User: The target is an XRE family transcriptional regulator from the TACK group.
Target sequence: MLRDLSSLGKERKLLGISQRELAKMAGVSQSLISKVENGQMVPNYDVALRIIRALELVREKKGLSRAREIMSSPVISVSPKDSLKKAISLMEEHGISQLPVISNGKVVGSLTEEAIINRMGSISMETLVEEVMGSPFPIFPPDTSVALIKEALLYYQAVLIQENGGIVGIVTKSDLVRNLERI
Starting binder: DEEIYELADAILQSPNPEEKARELFKATGKYSDETIEEIVSVLRQAKENGDETTKRFFYKLLQ

Reply: All structures and binding outcomes here are computational predictions, and none has been measured.

User: The first trial makes the swaps E34D, I39V, D51A and L61I. Binder E34 touches target L14 and forms salt bridges with target K62 and R66. I39 rests on target L148, while D51 and L61 graze target I139 and E151. How is binding affected?

Reply: Predicted binding falls sharply. A51 and I61 settle against those same partners, but D34 and V39 lose their contacts, probably because the shorter side chains cannot reach. The starting design remains the baseline.

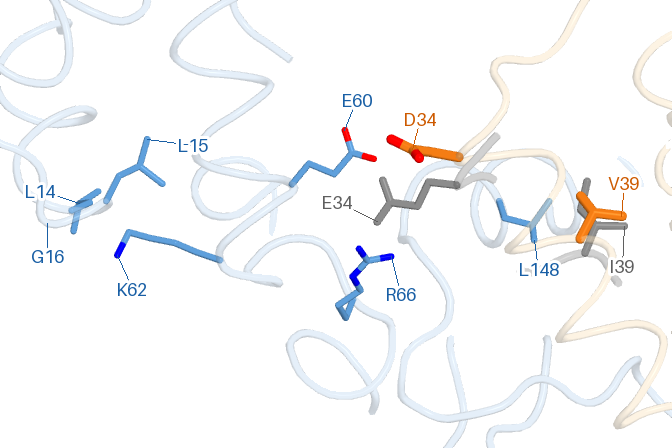
E34D and I39V near target L14, K62, R66 and L148, with old side chains gray, new ones orange and target residues blue. Each close-up shows one of several predicted models, with close polar atoms joined by dashes; a bond that most other predictions lack is treated as absent in the text.

User: Binder T53 hydrogen-bonds to target P136's backbone and touches F137, P138 and Y156. Binder F58 lies against target F140 and L148. Is T53Y with F58R worth synthesizing for tighter binding?

Reply: No, it is predicted to bind far worse, with no reliable placement. Tyrosine may crowd the target's loop, and arginine brings charge to a hydrophobic patch.

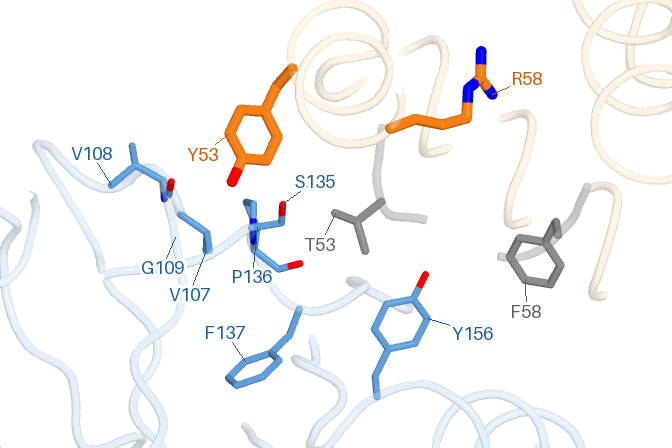
T53Y and F58R overlaid on the baseline pose, near target P136, F137 and Y156.

User: Would V42L, Q45Y, D51F and T53V be a step backward? Binder V42 sits on target F140 and P141, Q45 skims target I139 through P141 and Q162, and D51 and T53 have the contacts already described.

Reply: Yes, a large one in the prediction, and no convincing complex forms. Three side chains grow and T53 loses its hydroxyl, so crowding or a missing hydrogen bond could be responsible.

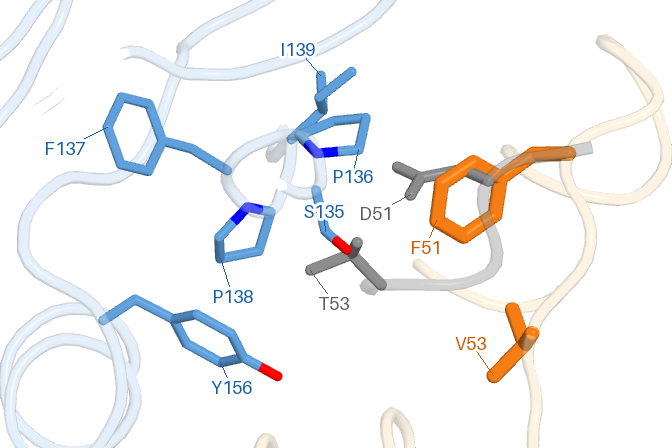
T53V and D51F overlaid on the baseline pose, beside target P136 through I139.

User: Summarise the effect of E34F, E38Q, T53L and F58M. Alongside binder E34, T53 and F58, this changes E38, which pairs with target R66, hydrogen-bonds to S145 and touches T144 and L148.

Reply: Much weaker predicted binding, with an uncertain pose. Removing both acids plausibly costs the salt bridges, though the other swaps may contribute.

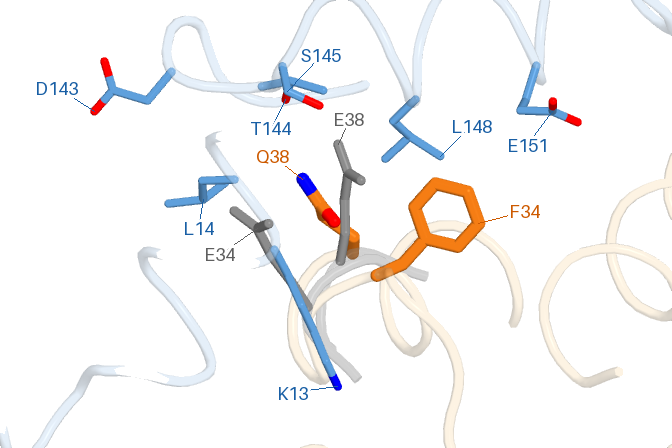
E38Q and E34F near target L14, S145 and L148.

User: Do T35I and Q45L make the binder stick better? Binder T35 has no lasting contact, and Q45 only skims the target.

Reply: Yes, predicted binding improves, and this becomes the baseline. L45 nestles against target I139, F140, P141 and Q162, while I35 brushes target L64, S145 and A147. Leucine likely suits that largely nonpolar surface better than glutamine, although neither swap is tested alone.

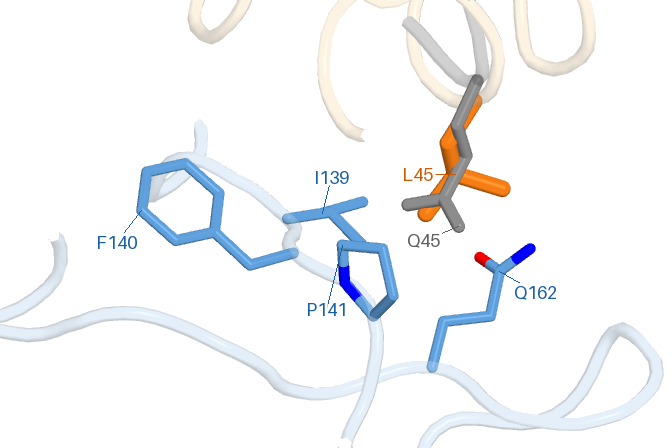
Q45L beside target I139, F140, P141 and Q162.

User: Binder S41 lightly touches target P141, and L61 grazes target L148 and E151. What do S41F and L61K do to binding?

Reply: Little, in the prediction, so the baseline stays. F41 leans on target P141 and K61 brushes E151 and Y155. Binder Y31 gains a hydrogen bond to target E151, but L45 loses target F140, so gains and losses may cancel.

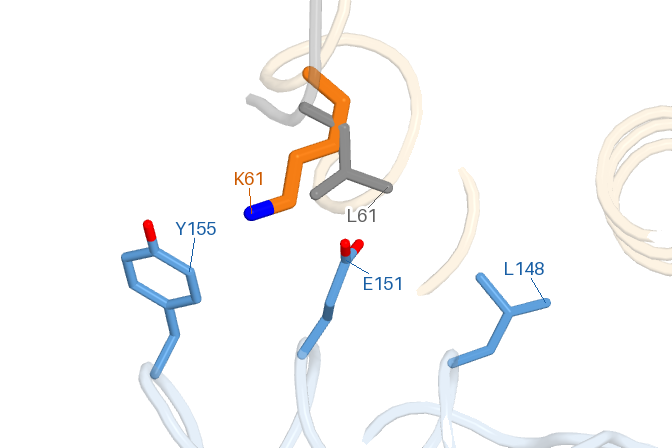
L61K near target L148, E151 and Y155.

User: Is a variant with Y31F, L45V, F57W and L61K worth making? Binder Y31 and L61 graze target E151, L45 covers the I139 patch, and F57 contacts target F140, L148, E151, A152, Y155 and Y156.

Reply: No, its predicted binding is far worse. W57 keeps the same partners and K61 gains a salt bridge with target E151, but F31 loses contact and V45 retains only target P141. Valine probably covers too little of the patch, and the new charge pair does not rescue the design.

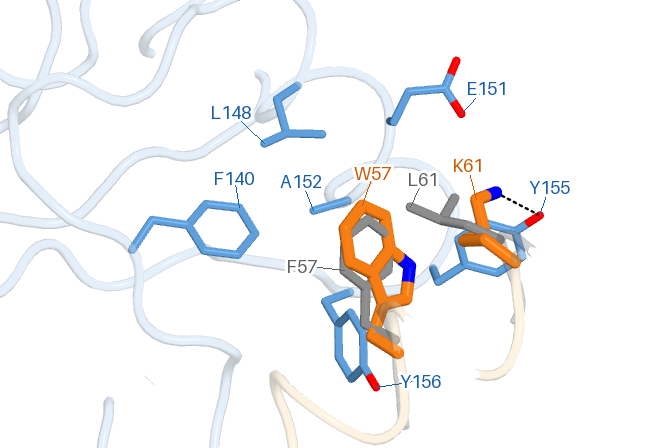
F57W and L61K near target F140, L148, E151 and Y155.

User: Binder E18 makes no stable contact, and K60 rests on target Y155. Would E18K with K60N set the binder back?

Reply: No, it is a predicted step forward and the new baseline. Neither new residue holds a contact. Elsewhere, binder D51 gains a hydrogen bond to target I139's backbone and E38 gains target T144, while I39 loses target L148. The contacts do not clearly explain the gain.

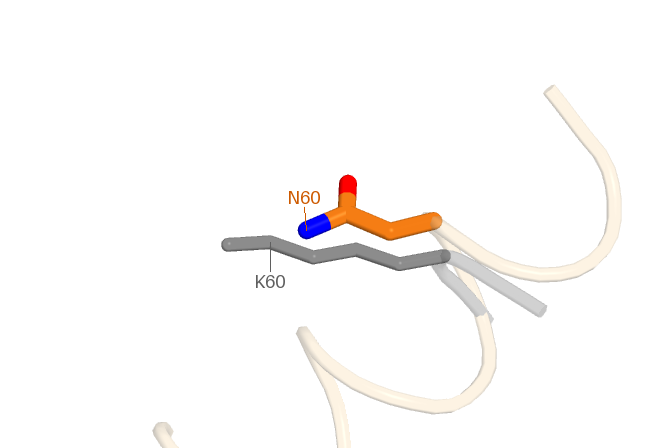
K60N, with the earlier binder overlaid on the variant's pose and no target residue close enough to draw.

User: Binder T53 still holds the target's P136 loop, and T54 hydrogen-bonds to target I139's backbone and touches F140. What is the consequence of T53W and T54F?

Reply: Reduced predicted binding. W53 lies over target P138, I139 and F140, while F54 makes no lasting contact. Both threonine hydrogen bonds disappear, as does binder D51's, suggesting that large rings displace useful polar contacts.

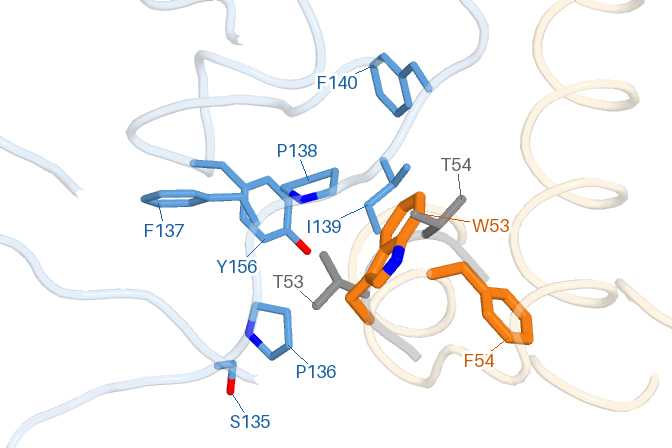
T53W and T54F along target P136 through F140.

User: Do V42S, A46Q, T53A and R56Q tighten binding? Binder V42 touches target F140 and P141, A46 has no steady partner, T53 holds the P136 loop, and R56 grazes target Y156.

Reply: Yes, predicted binding improves, giving a new baseline with a shifted pose. Q46 touches target P138 and hydrogen-bonds to I139's backbone. S42 keeps target F140, while A53 and Q56 only brush target P136 and Y156. Binder I35 and I39 now meet target L148, and E48 hydrogen-bonds to target Q162. Smaller residues at 42 and 53 may allow this reseating, but no single swap can be credited.

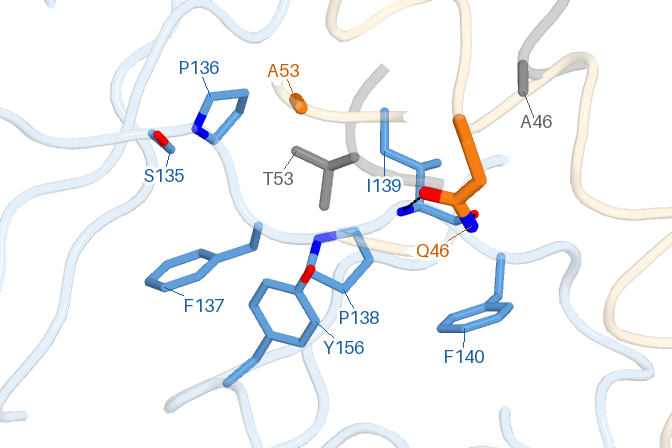
T53A and A46Q beside target P136, P138 and I139.

User: Binder N16 and G50 sit in loops without stable target contacts. How do N16D and G50S affect binding?

Reply: Negatively, the prediction says. Neither gains a contact, and binder N49 loses its hydrogen bond to target F137's backbone. Glycine may permit a turn that positions N49, though N16D could also matter.

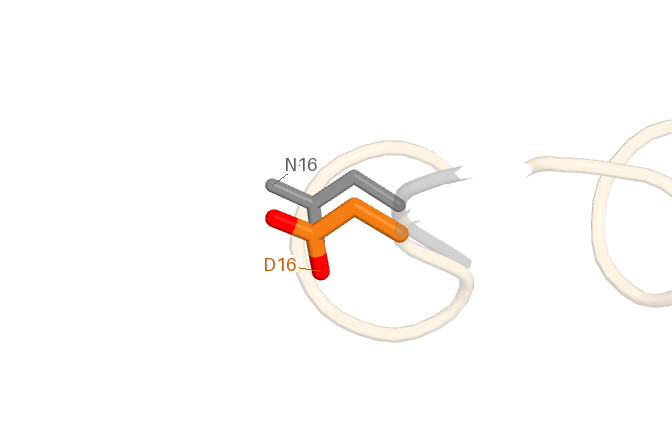
N16D, with no target residue close enough to draw.

User: Is E34D, E38R, L45F and F57I worth synthesizing? Binder E34 now has no steady partner, E38 hydrogen-bonds to target S145, L45 covers target I139 through P141, and F57 meets target P138, F140 and Y156.

Reply: No, expected binding is far worse, with no dependable pose. Arginine cannot accept glutamate's hydrogen bonds, and two central hydrophobic contacts change shape, so several causes are plausible.

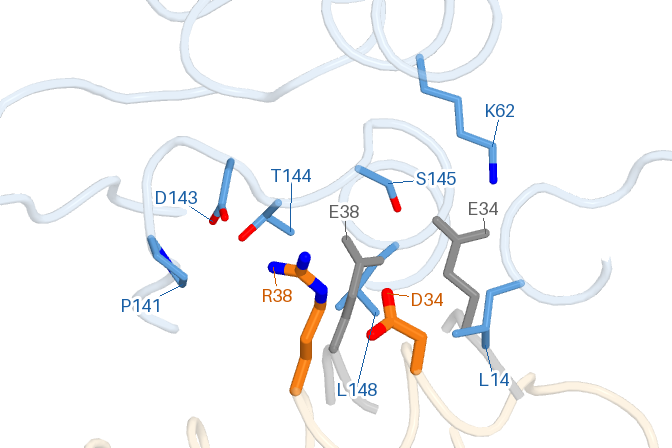
E38R and E34D overlaid on the baseline pose, near target L14, K62 and S145.

User: Binder I35 touches target L148. N49 touches target P136 and I139 and hydrogen-bonds to F137's backbone. Would I35T with N49L be a step backward?

Reply: More like standing still in predicted binding, so the baseline holds. T35 keeps target L148, and L49 spreads across target V107, P136, P138 and I139. That nonpolar contact may offset the lost hydrogen bond and binder F57's lost packing against target Y156.

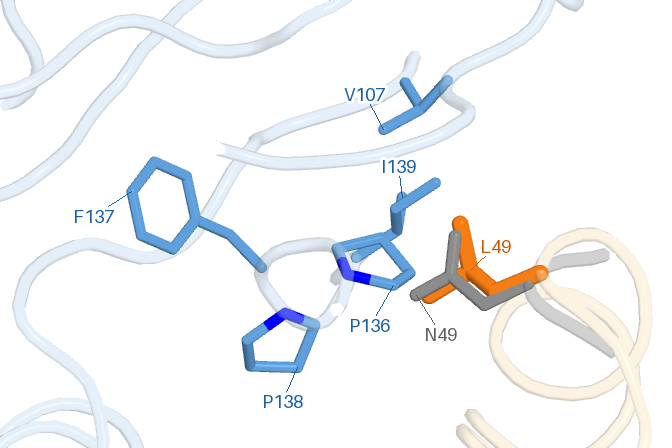
N49L near target V107, P136, P138 and I139.

User: Summarise S42A with L61F. Binder S42 touches target F140, and L61 skims target L148, E151, A152 and Y155.

Reply: Weaker predicted binding. A42 keeps target F140 and F61 presses against L148, E151 and A152, but binder K30 loses its salt bridge to target E151. The ring may disturb that pairing, or the serine hydroxyl may be missed.

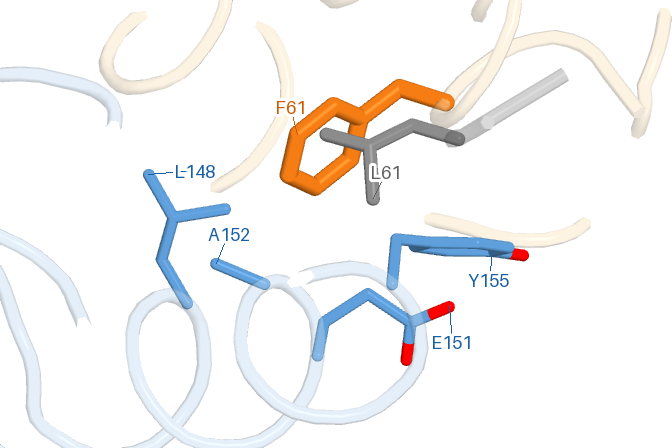
L61F against target L148, E151 and A152.

User: Binder I35 rests on target L148, with L61 lightly touching the same helix. Do I35V and L61N improve binding?

Reply: No, predicted binding drops steeply. V35 keeps target L148, N61 only brushes E151 and A152, and binder N60 loses a backbone hydrogen bond to target Y155. Since threonine is tolerated at 35, L61N is the likelier cause, perhaps by unsettling the binder's last helix.

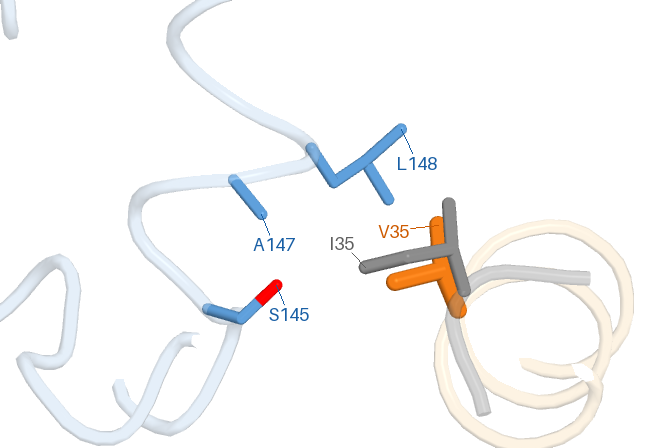
I35V near target S145, A147 and L148.

User: Binder S42 sits on target F140, and A53 grazes target P136. How does binding respond to S42R and A53R?

Reply: It is predicted to be much weaker, with no credible placement. Long, charged side chains probably fit poorly against these nonpolar residues.

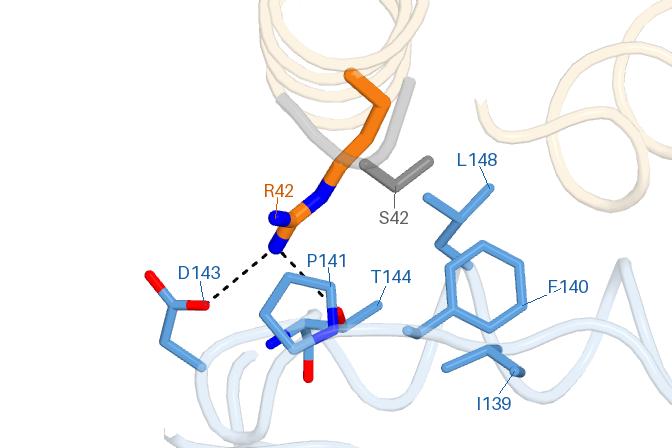
S42R overlaid on the baseline pose, near target F140 and P141.

User: Binder E38 hydrogen-bonds to target S145's side chain and backbone. N60 rests on target Y155 and hydrogen-bonds to it and Y156. Is E38T with N60V worth making?

Reply: No, modelled binding is far worse and the pose is unresolved. Threonine is probably too short to reach target S145, and valine has no polar side chain.

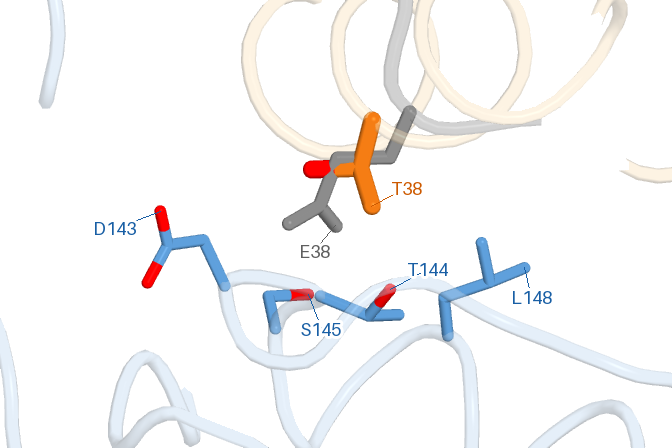
E38T overlaid on the baseline pose, near target T144, S145 and L148.

User: Which design comes out best, and what does this target want?

Reply: The best carries E18K, T35I, V42S, Q45L, A46Q, T53A, R56Q and K60N. It is predicted to bind far better than the start, with a confidently modelled interface.
Final binder: DEEIYELADAILQSPNPKEKARELFKATGKYSDEIIEEIVSSLRLQKENGDEATKQFFYNLLQ

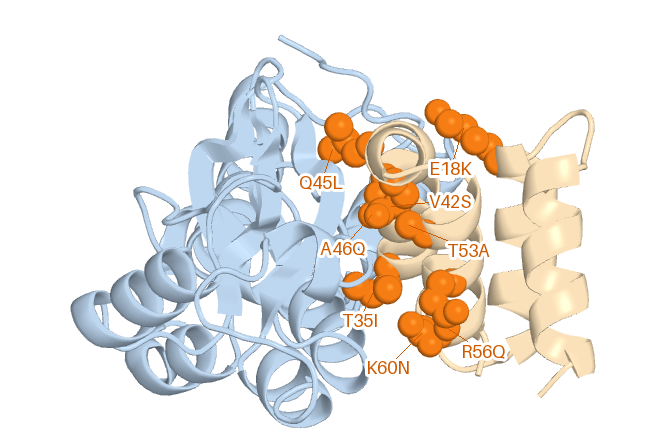
The final complex, with the target pale blue, the binder pale orange and side chains that differ from the start as orange spheres.

The predictions favor hydrophobic cover for the target's P138 to P141 stretch and L148, supplied by binder L45, F57, I39 and I35, though threonine also serves at 35. Around this they favor hydrogen-bonding residues: binder E38 for target S145, Q46 for I139's backbone, E48 for Q162, and N60 for Y155 and Y156. Binder K30 pairs with target E151, and position 49 accepts asparagine or leucine.

They also favor small residues at binder positions 42 and 53, and keeping G50 and L61. Avoid bulk at 42, 53 and 54, aromatics or valine at 45, and replacing E38, since every variant that does so loses its reliable pose. Because the swaps all come in groups, these preferences remain inferences.